User: A phenylalanine sits among helices and charged loops at this site on the target, the Co-chaperone DjlA N-terminal domain-containing protein from Myxococcota. How does a 73-residue minibinder engage it?

Target: MDGSLRLLIGACIYVAFADRELDREERRVLVELIDKRVALPPGTVDRFIVEVLTEMALEEPLEWLREAAQDANLEATRDALVCAVEEARSHGVHQIERERVREVADALGFDAGDADALLGARG

Starting binder: PSIVLLKNAIEFVSDVLPRLLQAIADSGRPPTEEELEEIEELINRLDRLPAALRRSIRRERRGGGRRGRRRRR

Predicted structure:
Amino acid sequence: MDGSLRLLIGACIYVAFADRELDREERRVLVELIDKRVALPPGTVDRFIVEVLTEMALEEPLEWLREAAQDANLEATRDALVCAVEEARSHGVHQIERERVREVADALGFDAGDADALLGARG
Amino acid sequence: PSIVLLKNAIEFVSDVLPRLLQAIADSGRPPTEEELEEIEELINRLDRLPAALRRSIRRERRGGGRRGRRRRR
Repeated sequence: MDGSLRLLIGACIYVAFADRELDREERRVLVELIDKRVALPPGTVDRFIVEVLTEMALEEPLEWLREAAQDANLEATRDALVCAVEEARSHGVHQIERERVREVADALGFDAGDADALLGARG
Repeated sequence: PSIVLLKNAIEFVSDVLPRLLQAIADSGRPPTEEELEEIEELINRLDRLPAALRRSIRRERRGGGRRGRRRRR
């Protein structure tokens, strides 16, 4: 799995799973959101989500993201943040989603203002 | 490790693994070596998650919550 894709998946997982449960439809939406950003064979995104979600669950999730971001360039970190914002929007951007996106932005090396701008620009 | 995140990981793997096995069965062919490695890796990950969840639950119940125990004592 490419390091940029790994980071993107981890950012989306944190927003999706860190402190809430997803029903089956919400899990499908997460898979589709990631799948449309990458051209992978069917079922590959599911396997990558399992890989990253398991690693994050067995470790400290924000520390995991900080470590994954250490070798990423600005484009990769920006893409990951955008994907995390889109995941938050799939649930409606309530206070909890906003807080999770801010935590991801901080782990990826962005200012809180960058997270707020992305969230506020389109909802 | 978060109890909620560990629970979500277990639930996601428990949903994905049967679908992978069903897709292999529907193909009408024996699984490839690569598919067998994927299945074993999923099982290995699933094997570790319940123990981690049990440890996290025990810490939560004995610690009375996290906010006062780690920083104020």

Reply: The binder's first helix lies against that residue, target Phe17, and its second reaches target Arg47, Thr54 and Leu58. Every structure and effect described here is computed, not measured. Each step swaps binder residues in the parent, the best design so far.

User: What does Glu38Lys + Leu49Val do?

Reply: It comes out far behind in the prediction, with no reliable pose. On the second helix, Glu38 pairs with target Arg47, which lysine would probably repel, and Leu49 rests on target Thr54 and Leu58. Either swap could be responsible.

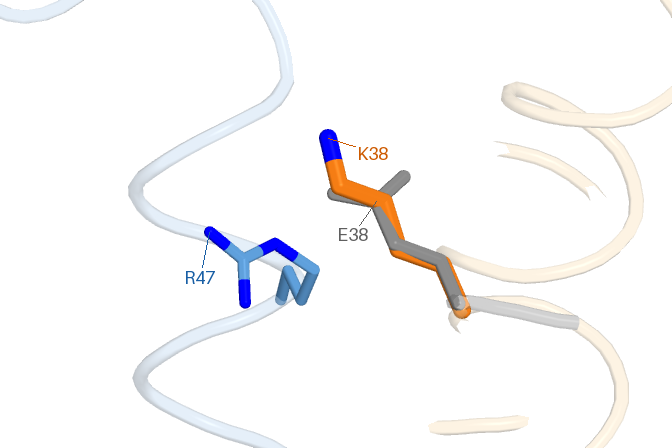
Glu38Lys overlaid on the parent's pose near target Arg47, with the old side chain gray, the new one orange and target residues blue. Dashes in these pictures mark polar contacts in a single prediction; the text goes by what most predictions agree on, which may be fewer bonds.

User: And Leu5Pro + Ala9Lys + Glu11Asp?

Reply: These are predicted to impair binding severely, leaving the pose uncertain. Leu5 fills the target's hydrophobic patch around Phe17, Ala9 meets target Leu53, and Glu11 pairs with target Arg27. Proline may distort the first helix and lysine may bury a charge, but their effects cannot be separated.

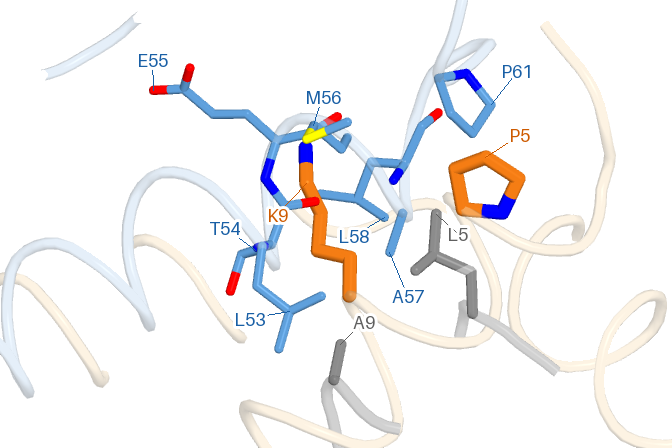
Leu5Pro and Ala9Lys overlaid on the parent's pose near target Leu53, Met56, Ala57 and Pro61.

User: What about Val4Thr?

Reply: Predicted binding is essentially unchanged, so the parent stays. Threonine, similar in shape, lies against the target's loop residues Asp19 and Arg20 just as valine does.

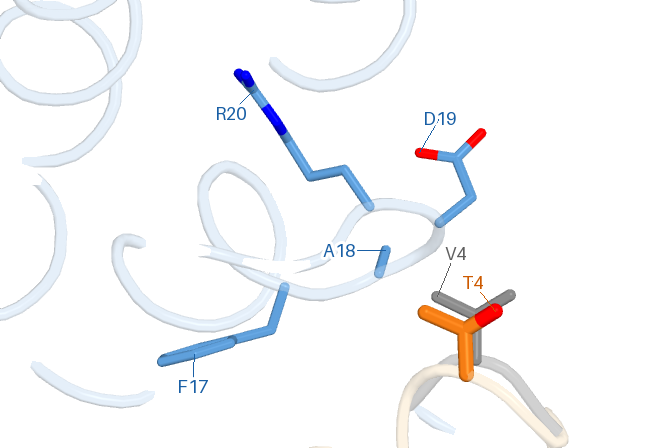
Val4Thr beside target Asp19 and Arg20.

User: How does Glu11Pro + Arg45Met fare?

Reply: It comes out level in the prediction and is not kept. Pro11 gives up the salt bridge to target Arg27 but also removes a negative charge near target Glu21. Met45 loses the bridge to target Glu55, keeps contact with Glu51 and Thr54, and adds Val50. Gains and losses may cancel.

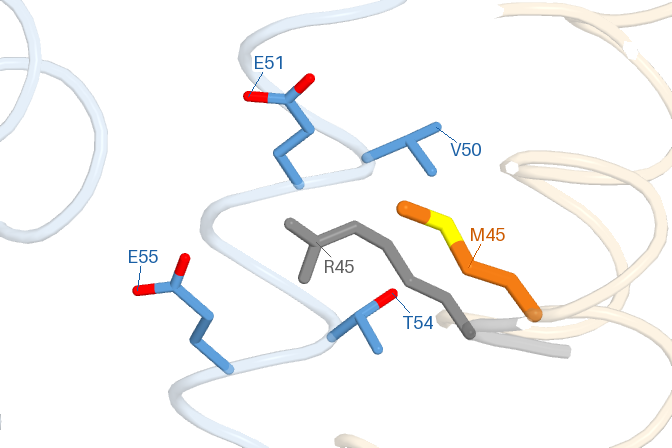
Arg45Met beside target Val50, Glu51, Thr54 and Glu55.

User: What happens with Asn8Ser + Leu49Arg?

Reply: The pair is expected to reduce affinity sharply, and no dependable pose emerges. Asn8 hydrogen-bonds to the target backbone at Phe17 and Arg20, which serine may be too short to reach. Arginine at 49 would also bring charge against the target's nonpolar Leu58.

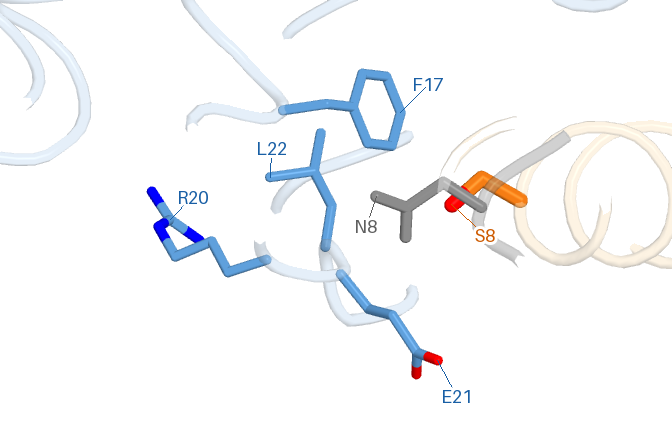
Asn8Ser near target Phe17, Arg20, Glu21 and Leu22.

User: And Leu49Val alone?

Reply: It is predicted to bind worse, without a settled pose. Valine probably reaches target Thr54 and Leu58 less well and suits a helix less. The loss is smaller than in the first step, suggesting that Glu38Lys does harm there too.

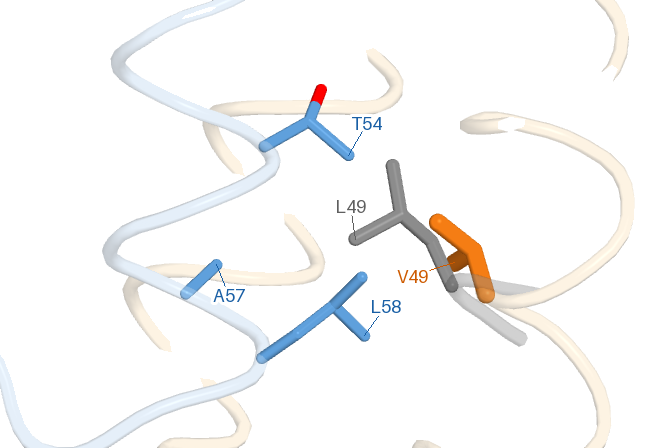
Leu49Val near target Thr54 and Leu58.

User: Does Pro1Ala matter?

Reply: The prediction barely moves, and the parent stands. Proline at the binder's tip only grazes the target from Ala57 to Glu60, while alanine brushes target Ala18 instead.

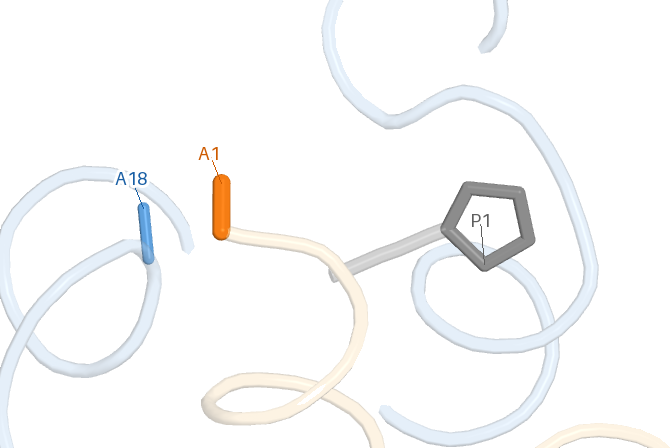
Pro1Ala near target Ala18, with the old binder overlaid on the new pose.

User: What of Ala52Phe?

Reply: This swap is computed to be unfavorable, and the placement becomes unclear. Ala52, on the second helix, just skims target Leu58, so there may be too little room for a ring.

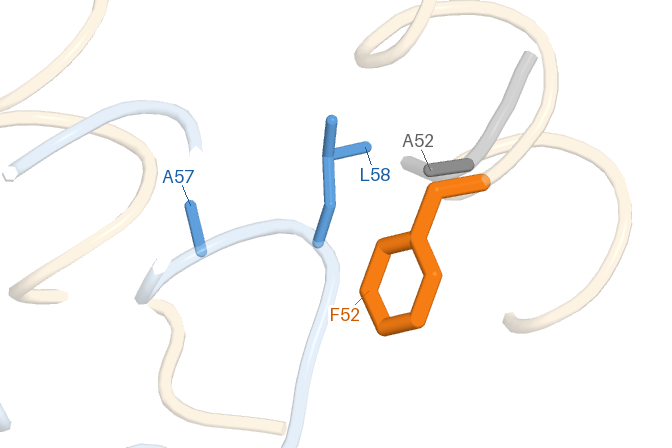
Ala52Phe overlaid on the parent's pose near target Ala57 and Leu58.

User: How about Pro1Asn + Ser2Leu?

Reply: The variant falls behind in the prediction and has no trustworthy pose. Pro1 touches the target only lightly and Ser2 has no lasting partner, so the contacts do not explain the loss.

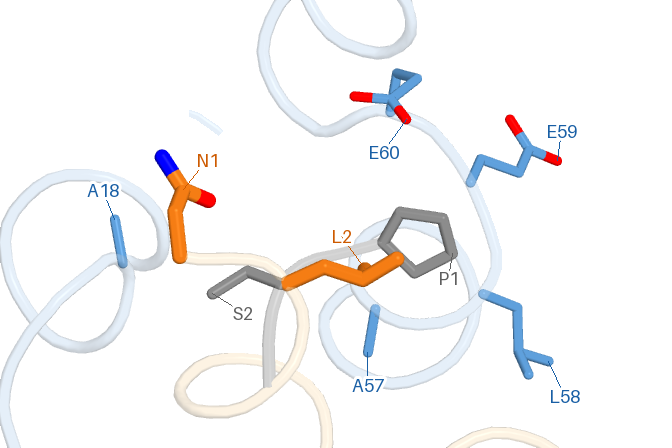
Pro1Asn and Ser2Leu overlaid on the parent's pose near target Ala18, Glu59 and Glu60.

User: And Leu6Met?

Reply: It is predicted to impair binding, with the pose left in doubt. Leu6, on the first helix, sits against target Ala57. The longer, more flexible methionine may fit that spot less snugly.

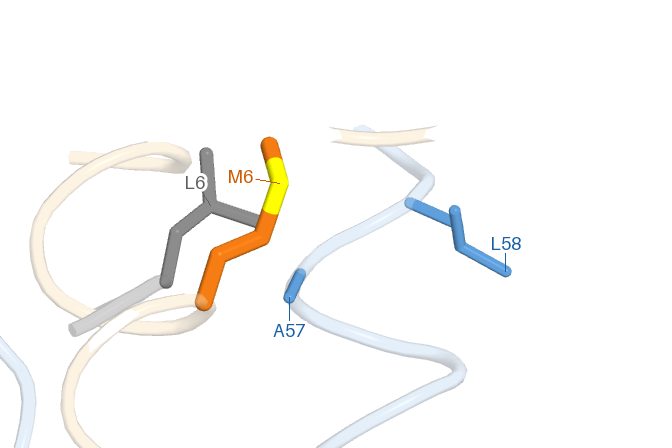
Leu6Met near target Ala57 and Leu58.

User: What does Val4Tyr + Ala9Phe + Val16Tyr give?

Reply: The trio is expected to reduce affinity and yields no firm pose. In the parent, Val4 meets target Asp19 and Arg20, Ala9 meets Leu53, and Val16 meets Asp46 and Val50. Rings could crowd any of these close contacts.

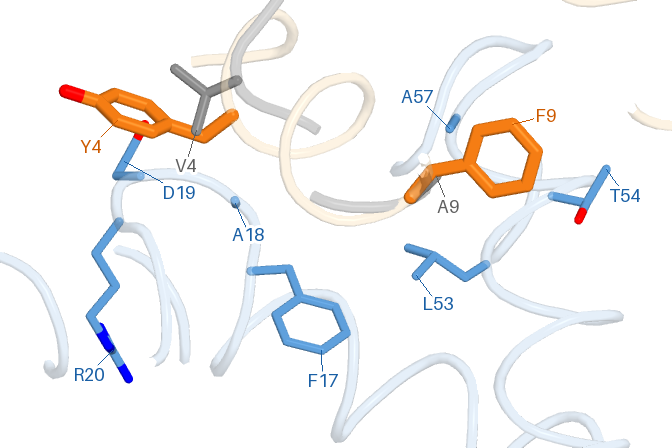
Val4Tyr and Ala9Phe near target Asp19, Arg20 and Leu53.

User: And Leu5Phe + Glu11Asp + Ala23Glu?

Reply: This is predicted to bind better and becomes the parent. Phe5 keeps leucine's contacts with target Phe17, Leu53, Met56, Ala57 and Pro61, and also reaches Ile13. Asp11 only grazes target Arg27, and Glu23 grazes Gly43. Binder Asn8 gains a hydrogen bond to the backbone of target Leu22. Fuller packing by Phe5 is a plausible cause, though it is not isolated.

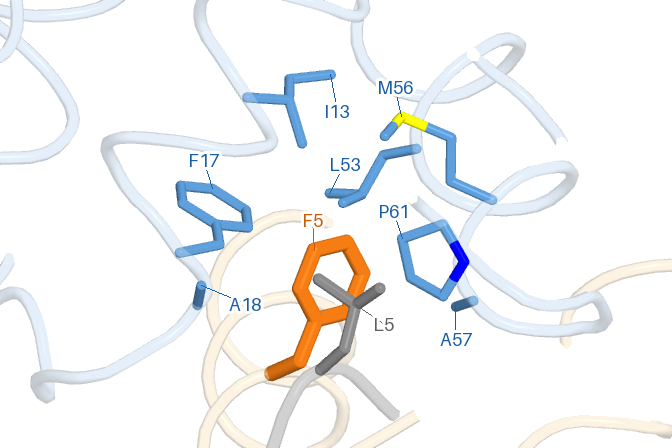
Leu5Phe among target Ile13, Phe17, Leu53, Met56, Ala57 and Pro61.

User: What about Val13Leu + Asp15Ile?

Reply: The pair is computed to be unfavorable. Leu13 loses most of valine's contact with target Val50, and Ile15 merely rests on target Arg27, where aspartate bridges to both Arg24 and Arg27. Binder Asn8 also loses its Leu22 bond, and binder Phe12 its contact with target Val31, hinting that the helix shifts.

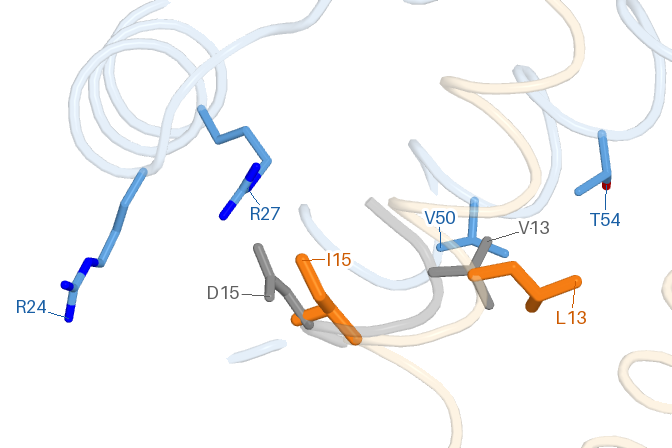
Asp15Ile and Val13Leu near target Arg24, Arg27 and Val50.

User: How does Arg45Lys do?

Reply: It comes out ahead in the prediction and is carried forward. Arginine lies on target Glu51 and Thr54, hydrogen-bonding to the latter, whereas lysine lies on Val50 and Thr54. The slimmer chain may fit better, though methionine also reaches Val50, with no net gain alongside Glu11Pro.

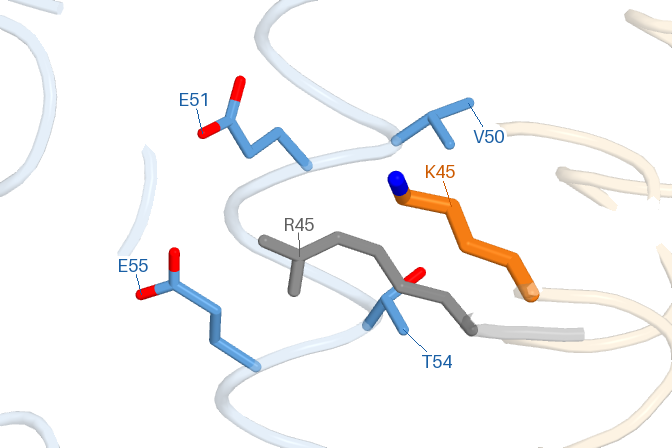
Arg45Lys beside target Val50, Glu51, Thr54 and Glu55.

User: And Pro1Ala + Asp15Glu?

Reply: Together they are expected to enhance affinity, and both enter the parent. Ala1 keeps the contacts proline now makes with target Ala57 and Pro61, and adds a backbone hydrogen bond to Glu59. The longer Glu15 bridges to target Arg24 and Arg27, where this parent's aspartate reaches only Arg27. Pro1Ala alone is neutral in the starting design, but either swap could help here.

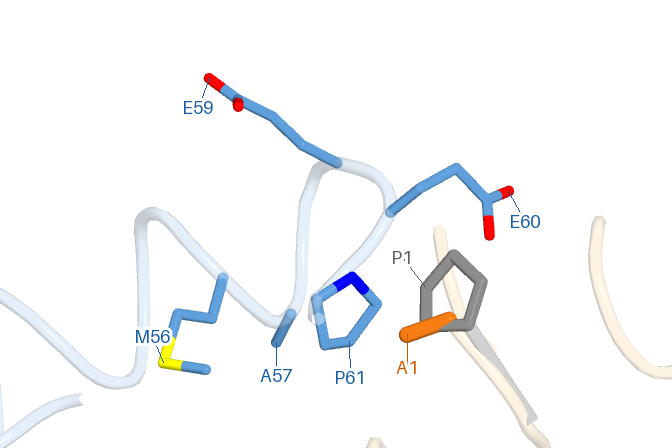
Pro1Ala near target Ala57, Glu59 and Pro61.

User: What does Arg19Pro do?

Reply: It is predicted to bind far worse. The salt bridge to target Asp46 disappears, as do binder Phe12's contact with Asp46 and binder Glu23's bridge to target Arg47. Proline probably disturbs the first helix besides removing the charge.

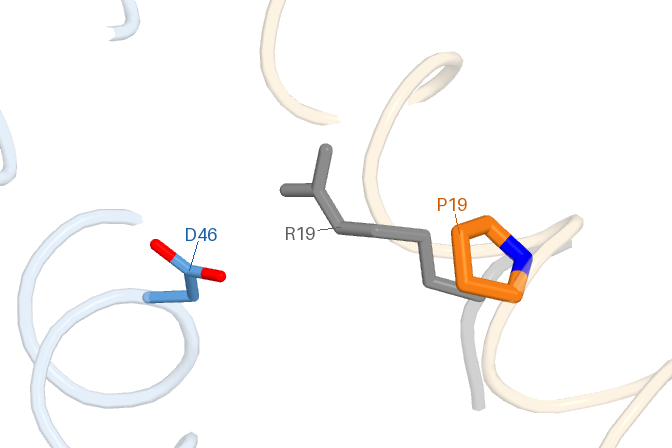
Arg19Pro near target Asp46.

User: And Lys7Thr + Glu41Asp?

Reply: The pair is predicted to improve binding and is kept. Thr7 trades a salt bridge with target Glu21 for simple packing, while the shorter Asp41 withdraws a negative charge from target Glu51. Binder Phe12 loses contact with target Phe17. Reduced repulsion may explain the gain, but neither swap is tested alone.

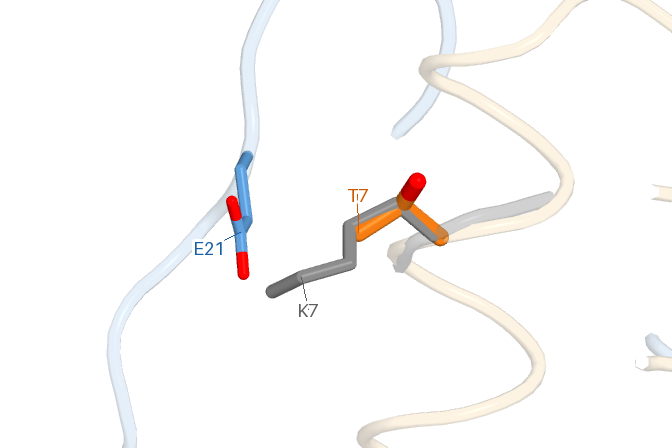
Lys7Thr beside target Glu21.

User: Which design is best overall, and what does this target want?

Reply: The best carries Pro1Ala + Leu5Phe + Lys7Thr + Glu11Asp + Asp15Glu + Ala23Glu + Glu41Asp + Arg45Lys. It is predicted to bind far better than the start, with a confidently modelled interface.

Final binder: ASIVFLTNAIDFVSEVLPRLLQEIADSGRPPTEEELEEIEDLINKLDRLPAALRRSIRRERRGGGRRGRRRRR

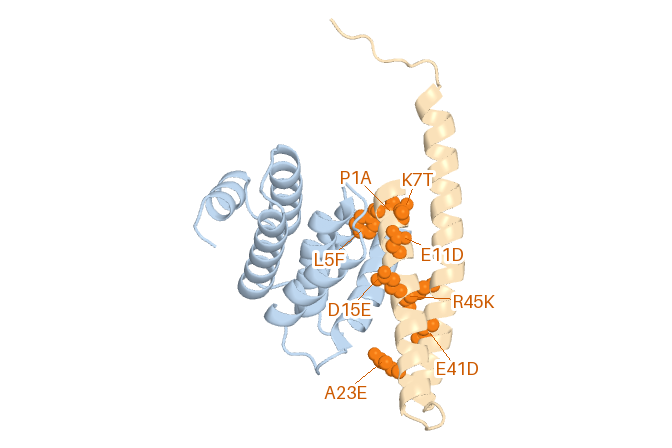
The final complex, with the target pale blue, the binder pale orange and side chains that differ from the start as orange spheres.

The predictions favor a hydrophobic face on the binder's first helix: Phe5 in the patch around target Phe17, Phe12 against target Ile49, Val50 and Leu53, and compact Ala9, Val13 and Val16 alongside. Binder Leu6 and Leu49 suit target Ala57 and Leu58, and binder Asn8 hydrogen-bonds to the target backbone.

Around that core they favor complementary charges, with binder Glu15 facing target Arg24 and Arg27, Arg19 facing Asp46, Glu38 facing Arg47, and Lys45 facing Glu51. They disfavor proline at binder positions 5 and 19, extra bulk at 52 and perhaps 9 or 16, a shorter or charged residue at 49, and possibly an acid reaching toward target Glu51. Preferences drawn from combined swaps remain the least certain.